# Redesigning an antibody against a bacterial cytochrome c

The surface this antibody covers on a Pseudomonadota cytochrome c is a patchwork of loops and helices, where acidic side chains sit among histidines, tryptophans and arginines. The binder is an Fv, with its heavy and light chains each numbered sequentially. Every structure and binding effect here is computed, and however plausible, none has been measured.

Target: MDIAEGKALYAENCASCHGAELEGQPDWRSPGPDGRLPAPPHDETGHTWHHPDSVLFDYTKLGGEALMAQRGMEFGSGMPGFGDSLTDQQIRNILGYIRSTWPEDVKQAQAERTKADNGAN

Starting antibody: VH: EVKLEESGGGLVQPGGSMKLSCATSGFTFSSSRMDWVRQSPEKGLEWVAEIYSKSSRFATYYAESVKGRFTISRDDSKRRVYLQMNTLRAEDTGIYYCTGFNYLLDALKYWGQGTLVTVSA VL: DVVMTQTPLSLPVSLGNQASISCRSSQSTLNIFGYSELHWYLQKPGQSPKLLIYKVSNRASGVPDRFSGSGSGTDFTLKISRVEAEDLGVYFCSQSSDSGTTFGSGTKLEIK

Co-folded model of the target and the binder:
């Protein structure tokens, strides 16, 4: 896990939508006029830590639309997939950076979700 | 043992100001989201405000009924949460609870004993 | 704003009998993770609220198994299989979502 590389990759690939400080877009808790939600935070105020590692990885690699389709759902998403421009390890480094910014209690809560997901397999 | 102890309540005239304080112990305060919840006979329990940890730059959110009049803040070195209440109205009368969020449960788990605020001419 | 409607507002019950409390939300509480942040609290006389049930059906630590929660979407129920004197007080449901946390109006459980 290379957190410094993850931070740089986050700045290059993620920050324009999710914020340089992981804060998300303004008024992200409210749908826009077209019913779509703005890009959410990746800090403790958002929903990223509610997902196990596998979901975070797949979402980043495949993008929102493709991931929802694999799960049997049709849902338009503005989150692109990064699998064509980033390696698997680079994606893991981005996610490692995001996790490194979280308070310990949030890291532990997310880790429990990953553990439960692994046990279900 | 988690302890939350509110203070600073009392009688105040409409249009006045008051600052509540909450002393905390028994948990890792610096990584915790904290909330204020109030209770009145007329409206029951009503969420007022929440404040996040330093890692989310102390982001704050407010109920619409208090936005612009109330300010939640924290002092991590003292393990205290505050609620500055300005332009008080009769509808703000109630018992104010300091509460602690538990990320594993996704719930307000810890509650203080409350402090009474009475807004009366 | 999500409105939580509890029924009944007052529930007289004989000790040992079953009690059932309803909570209805004005819109679905189901989040994108496939569960509802729908919780139940008990406030005993002179005390602050205490978490009783979290995420619809999970008992908080130390809560007896005579308490059970159920429901989905907009309709939720708290059941007490055999009411004891220590169960008396006001029960509140709550939901949390991106638009904030809202509570039900409360149900006072009291001796018939």

At the outset, heavy CDR-H2 lies against target E44, CDR-H3 reaches target W49 and R113, and light CDR-L1 meets target H47, H50 and H51. Each variant is built on, and compared with, the parent sequence, meaning the best design so far.

1. After light N31R/F33E, how well does this antibody bind? Probably about as well as before, so the parent sequence stays. Light F33 rests against target H47, H50 and H51, whereas glutamate hydrogen-bonds to H51 and touches P52 and V55. Light R31 only grazes the histidines. The new polar contact may just offset the lost aromatic packing.

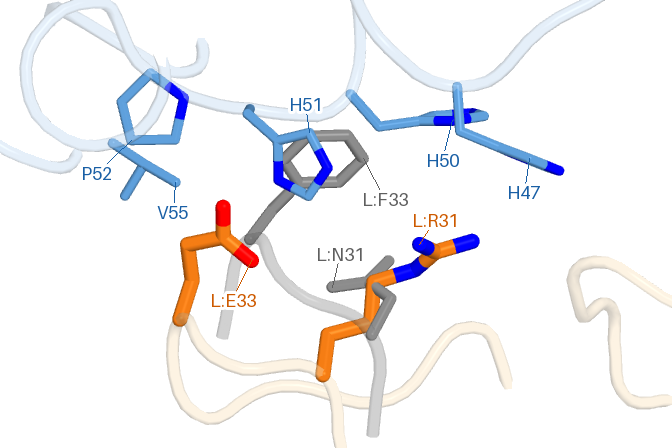
Light N31R/F33E near target H47, H50 and H51, with the old binder overlaid on the new pose, old side chains gray, new ones orange and target residues blue. In every panel, a dashed line is a polar contact in that particular model; only those that persist from model to model count as bonds in the text.

2. Would you keep the heavy S55T/S56A variant or drop it? Keep it; predicted binding improves, making this the parent sequence. Heavy T55 retains serine's hydrogen bond to target E44 and its contact with P103, while heavy A56 gives up a hydrogen bond but still touches E44. The added methyl at 55 may fit snugly, though the contacts show no clear gain.

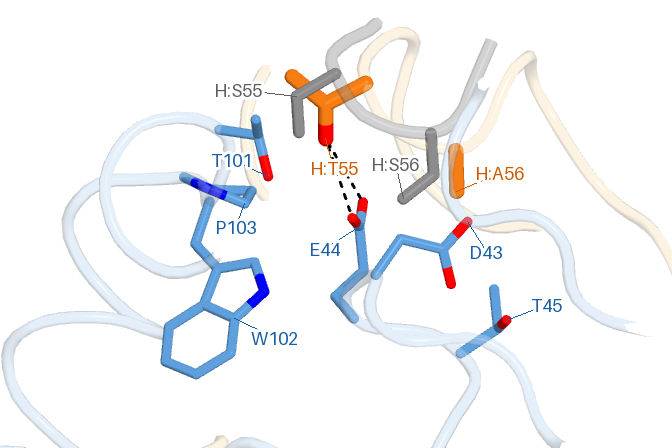
Heavy S55T/S56A beside target E44 and P103.

3. Is heavy Y52M/Y103T worth pursuing for binding? No, it is predicted to bind far worse, with no reliable pose. In the parent sequence, heavy Y52 lies against target E44 and T45, and heavy Y103, in CDR-H3, against E44, W49 and V106. Removing both rings plausibly strips away too much contact surface.

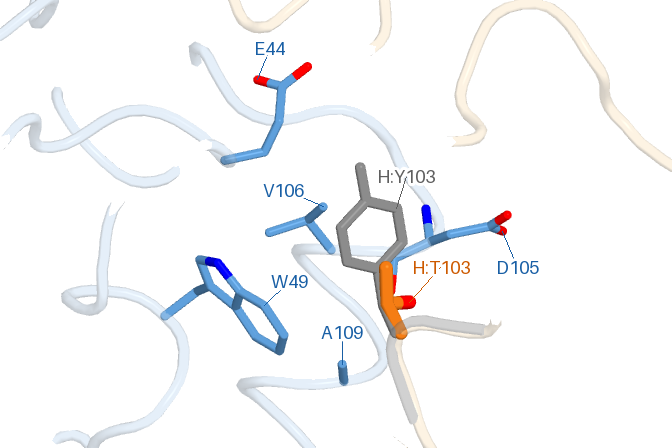
Heavy Y103T laid onto the earlier pose, near target E44, W49 and V106.

4. How is binding affected by heavy Y52A/T55D? Very negatively, by prediction, and its placement is uncertain. Alanine cannot cover target E44 and T45 as tyrosine does, and aspartate brings a negative charge where heavy T55 hydrogen-bonds to the acidic E44. Either could be responsible.

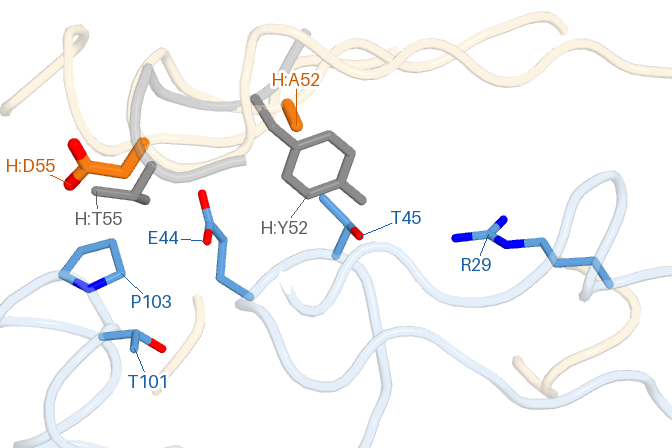
Heavy Y52A/T55D near target E44, T45 and P103.

5. After heavy S31T and light F33E, how well does the antibody bind? Probably better, and both changes enter the parent sequence. In CDR-H1, heavy T31 settles against target P103, which serine only brushes. Light E33 trades phenylalanine's contact with target H47 for a hydrogen bond to H51, and heavy L104 picks up target Q108 and A109. The credit cannot be divided.

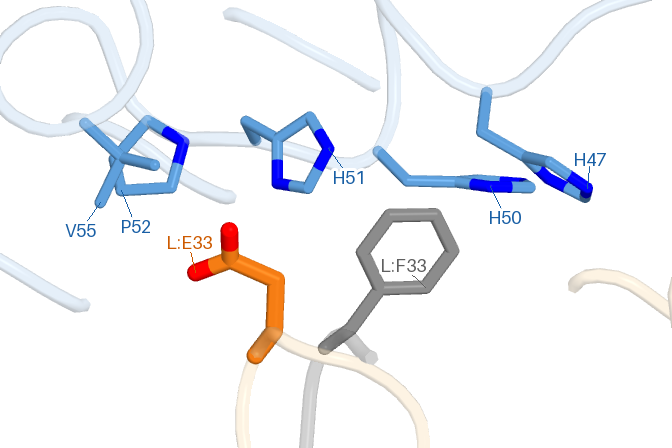
Light F33E beside target H47, H50 and H51.

6. Would you keep heavy Y52T/T55S or drop it? Drop it; modelled binding suffers greatly. Heavy T52 loses steady contact with the target, the pose shifts, and heavy S55 hydrogen-bonds to target D105 instead of E44. Serine at 55 reaches E44 in the starting antibody, so the missing tyrosine is the likelier cause.

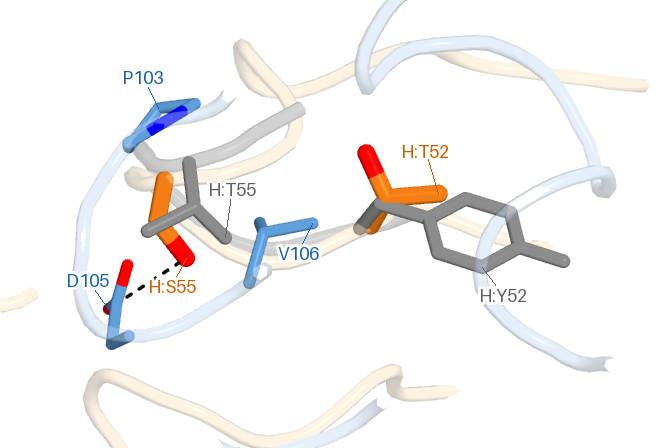
Heavy Y52T/T55S near target P103 and D105, with the old binder overlaid on the new pose.

7. Is heavy Y52F/Y103S worth pursuing? No, expected binding is far weaker, and no convincing pose emerges. Phenylalanine preserves the ring at heavy 52, but serine is probably too small to span target E44, W49, D105 and V106 as heavy Y103 does. Whether phenylalanine alone would serve remains open.

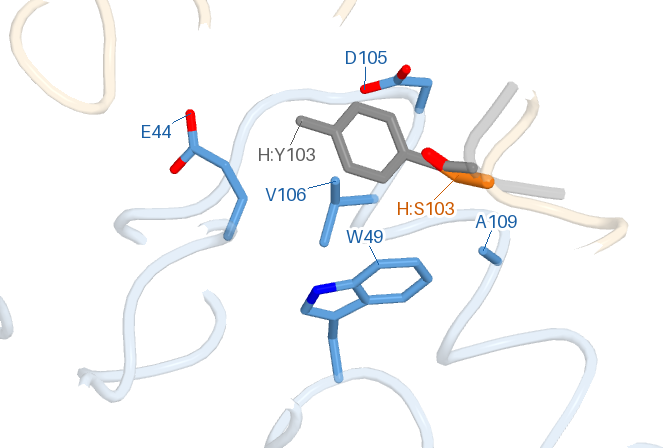
Heavy Y103S near target E44, W49, D105 and V106.

8. What do heavy Y52M and light I32L do to binding? They greatly weaken it in the prediction, leaving the pose unresolved. Light I32 touches target H51 and M68, and leucine is a mild substitute. Suspicion falls more on heavy 52, where a flexible chain replaces a flat ring.

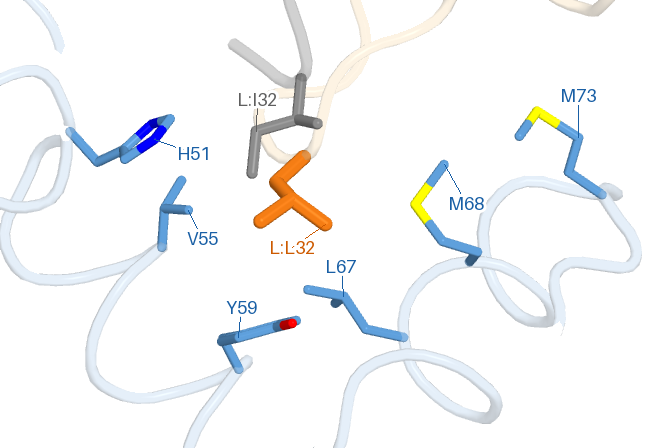
Light I32L near target H51, L67 and M68.

9. After heavy A56S and light E33F, how well does it bind? Probably far less well, with no dependable pose. Phenylalanine cannot make light E33's hydrogen bond to target H51, and serine adds a hydroxyl where heavy A56 meets target E44. Yet both changes restore starting residues, so the contacts do not explain so large a loss.

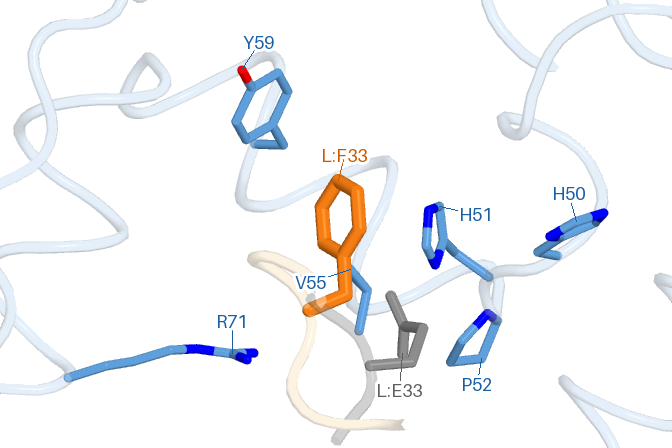
Light E33F near target H50, H51 and V55.

10. Keep or drop heavy D106E with light D98M? Either way; predicted binding hardly shifts, and the parent sequence stands. Heavy E106 touches target W49 but lacks aspartate's hydrogen bond to H50 and salt bridge to R113. In CDR-L3, light M98 swaps a hydrogen bond to target H47 for packing against W28 and H47. That packing, and a salt bridge gained between heavy R57 and target D43, may compensate.

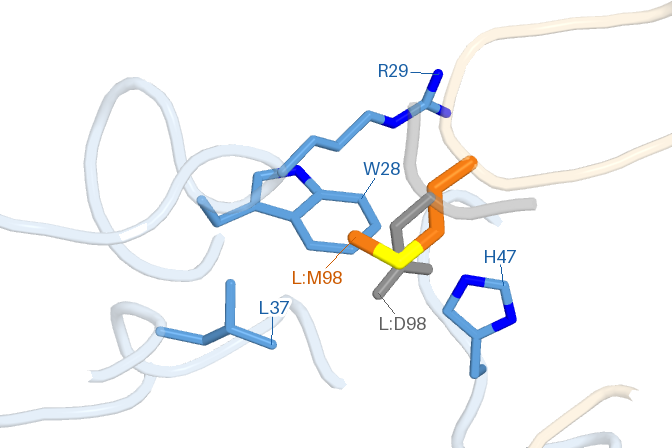
Light D98M beside target W28 and H47.

11. Is heavy N102S with light L30D worth pursuing? Yes, it is predicted to bind better and becomes the parent sequence. Neither position touches the target steadily, before or after, so the effect may come through the shapes of CDR-H3 and CDR-L1. Heavy R57 gains bonds to target D43 and the E21 backbone, and light I32 reaches target L67, while light E33 loses its hydrogen bond to H51.

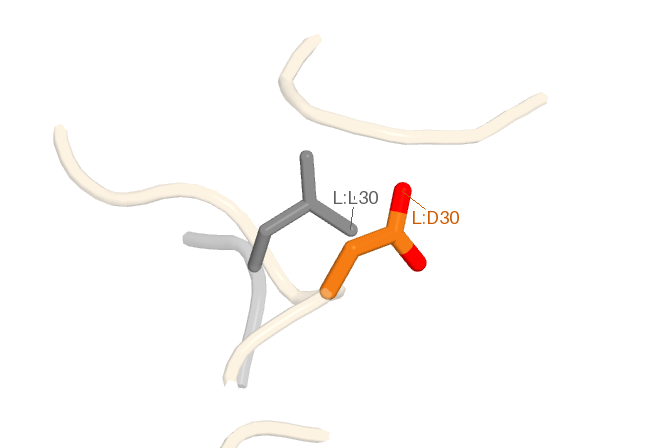
Light L30D, with no target residue close enough to draw.

12. How is binding affected by heavy T55S and light G34L? It isn't, really, in the model, so neither is carried forward. Heavy S55 keeps the hydrogen bond to target E44 but lets go of P103, while light L34 reaches target L37. The hydroxyl may matter more at heavy 55 than the methyl.

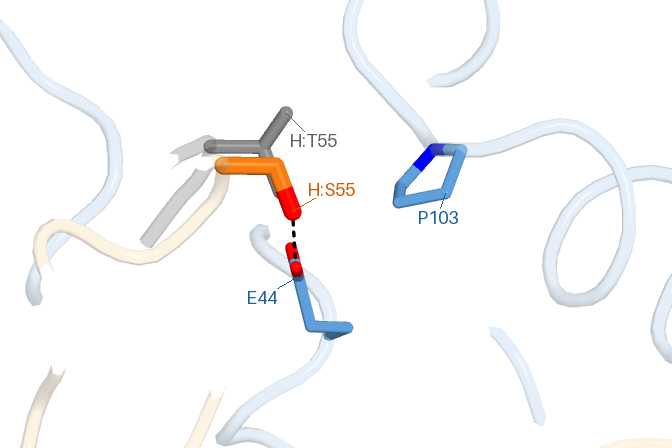
Heavy T55S beside target E44 and P103.

13. After heavy Y52H/A56L, how well does the antibody bind? Probably far less well, and it finds no trustworthy pose. Both original residues sit against target E44. Histidine offers a smaller, more polar ring, and leucine may crowd a spot that alanine fits.

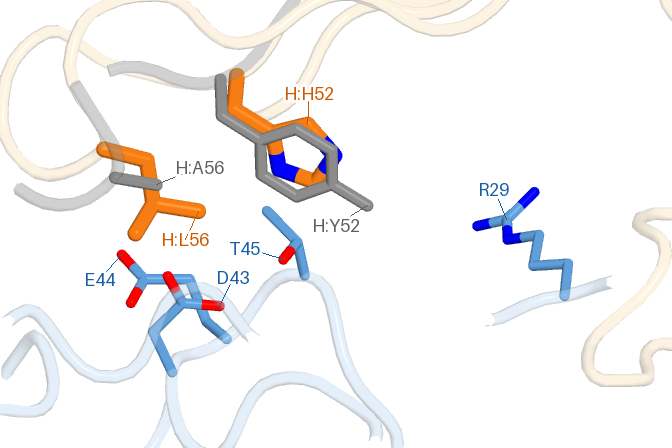
Heavy Y52H/A56L near target D43, E44 and T45.

14. Would you keep heavy S53H with light D98H? Either way; computed binding is about level, and the parent sequence stays. Heavy H53 leans on target E44, which serine hardly reaches. Light H98 keeps target W28 and adds H47, but lacks aspartate's backbone hydrogen bond with R29. Both positions seem to have room for a ring.

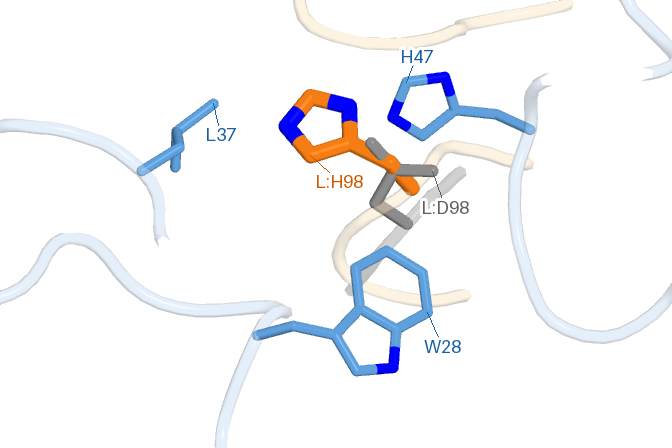
Light D98H beside target W28 and H47.

15. Is heavy T55V/Y103N worth pursuing? No, predicted binding is far worse. Valine has threonine's shape and still touches target P103, but has no hydroxyl for E44. Heavy N103 keeps target W49 and V106 and hydrogen-bonds to D105, yet no longer reaches E44. Loosening the hold on that glutamate at both positions may be the cost.

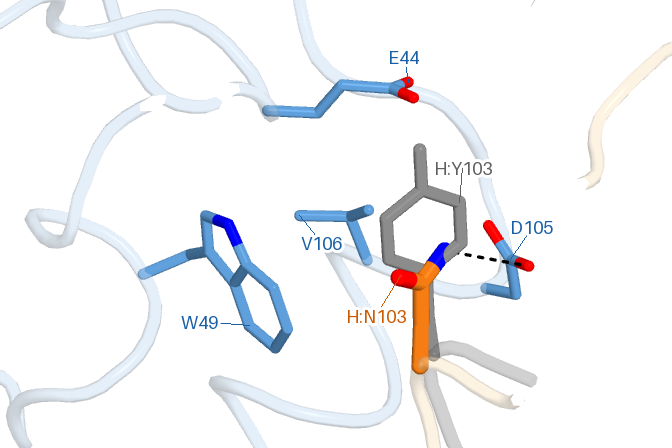
Heavy Y103N near target E44, W49, D105 and V106.

16. How does binding respond to heavy Y52L/Y103H? Very negatively, the model suggests. Heavy L52 retains target T45, and heavy H103 retains W49 and V106 while hydrogen-bonding to D105. Neither covers E44, and a new hydrogen bond to it from heavy S53 apparently cannot stand in for the tyrosines.

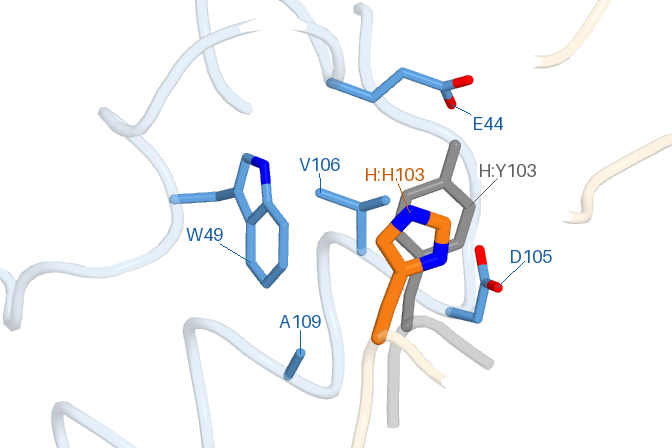
Heavy Y103H near target E44, W49, D105 and V106.

17. After heavy T55F/D106I, how well does it bind? Probably less well, so the parent sequence stays. Heavy F55 touches target P103 without bonding to E44. Heavy I106 rests on target W49 and H50 but forfeits the H50 hydrogen bond and R113 salt bridge. Greasy contacts seem a poor exchange for these polar ones.

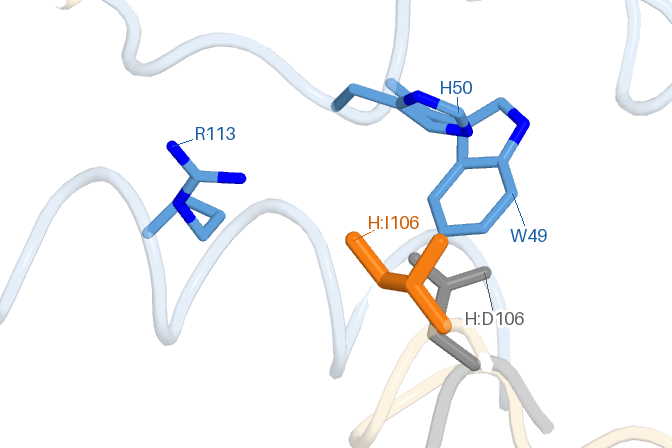
Heavy D106I near target W49, H50 and R113.

The best design overall is variant 11, carrying heavy S31T/S55T/S56A/N102S and light L30D/F33E. It is predicted to bind far better than the starting antibody, with moderate confidence in the modelled interface.

Final antibody: VH: EVKLEESGGGLVQPGGSMKLSCATSGFTFSTSRMDWVRQSPEKGLEWVAEIYSKTARFATYYAESVKGRFTISRDDSKRRVYLQMNTLRAEDTGIYYCTGFSYLLDALKYWGQGTLVTVSA VL: DVVMTQTPLSLPVSLGNQASISCRSSQSTDNIEGYSELHWYLQKPGQSPKLLIYKVSNRASGVPDRFSGSGSGTDFTLKISRVEAEDLGVYFCSQSSDSGTTFGSGTKLEIK

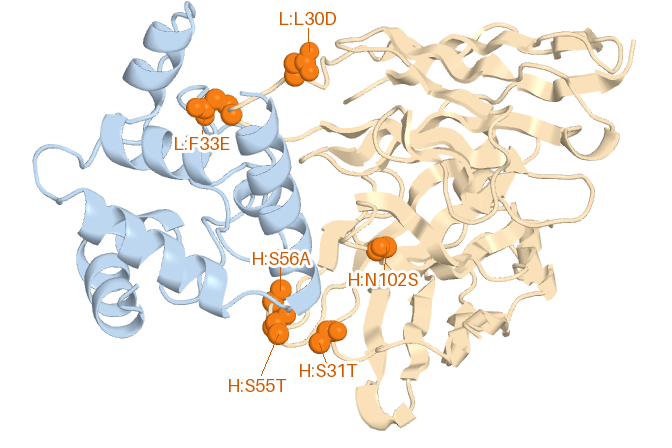
The final complex, with the target pale blue, the binder pale orange and side chains that differ from the start as orange spheres.

What does this target want? The predictions favor surrounding target E44 with tyrosines at heavy 52 and 103, a small hydroxyl-bearing residue at heavy 55 and a compact alanine at heavy 56. Every variant that replaces either tyrosine is predicted to bind far worse, though each also carries another change.

Around that core, the final model pairs opposite charges: heavy E50 with target R29, heavy R57 with D43, and heavy D106 and light E37 with R113. Light I32 supplies hydrophobic contact with target V55, L67 and M68, while light E33 ends up hydrogen-bonded to target Y59 and, through backbone, H47. Heavy 53 and light 98 look more permissive.

The predictions argue against giving up either tyrosine, removing the hydroxyl at heavy 55, adding bulk at heavy 56, or trading the polar contacts of heavy 55 and 106 together for hydrophobic packing.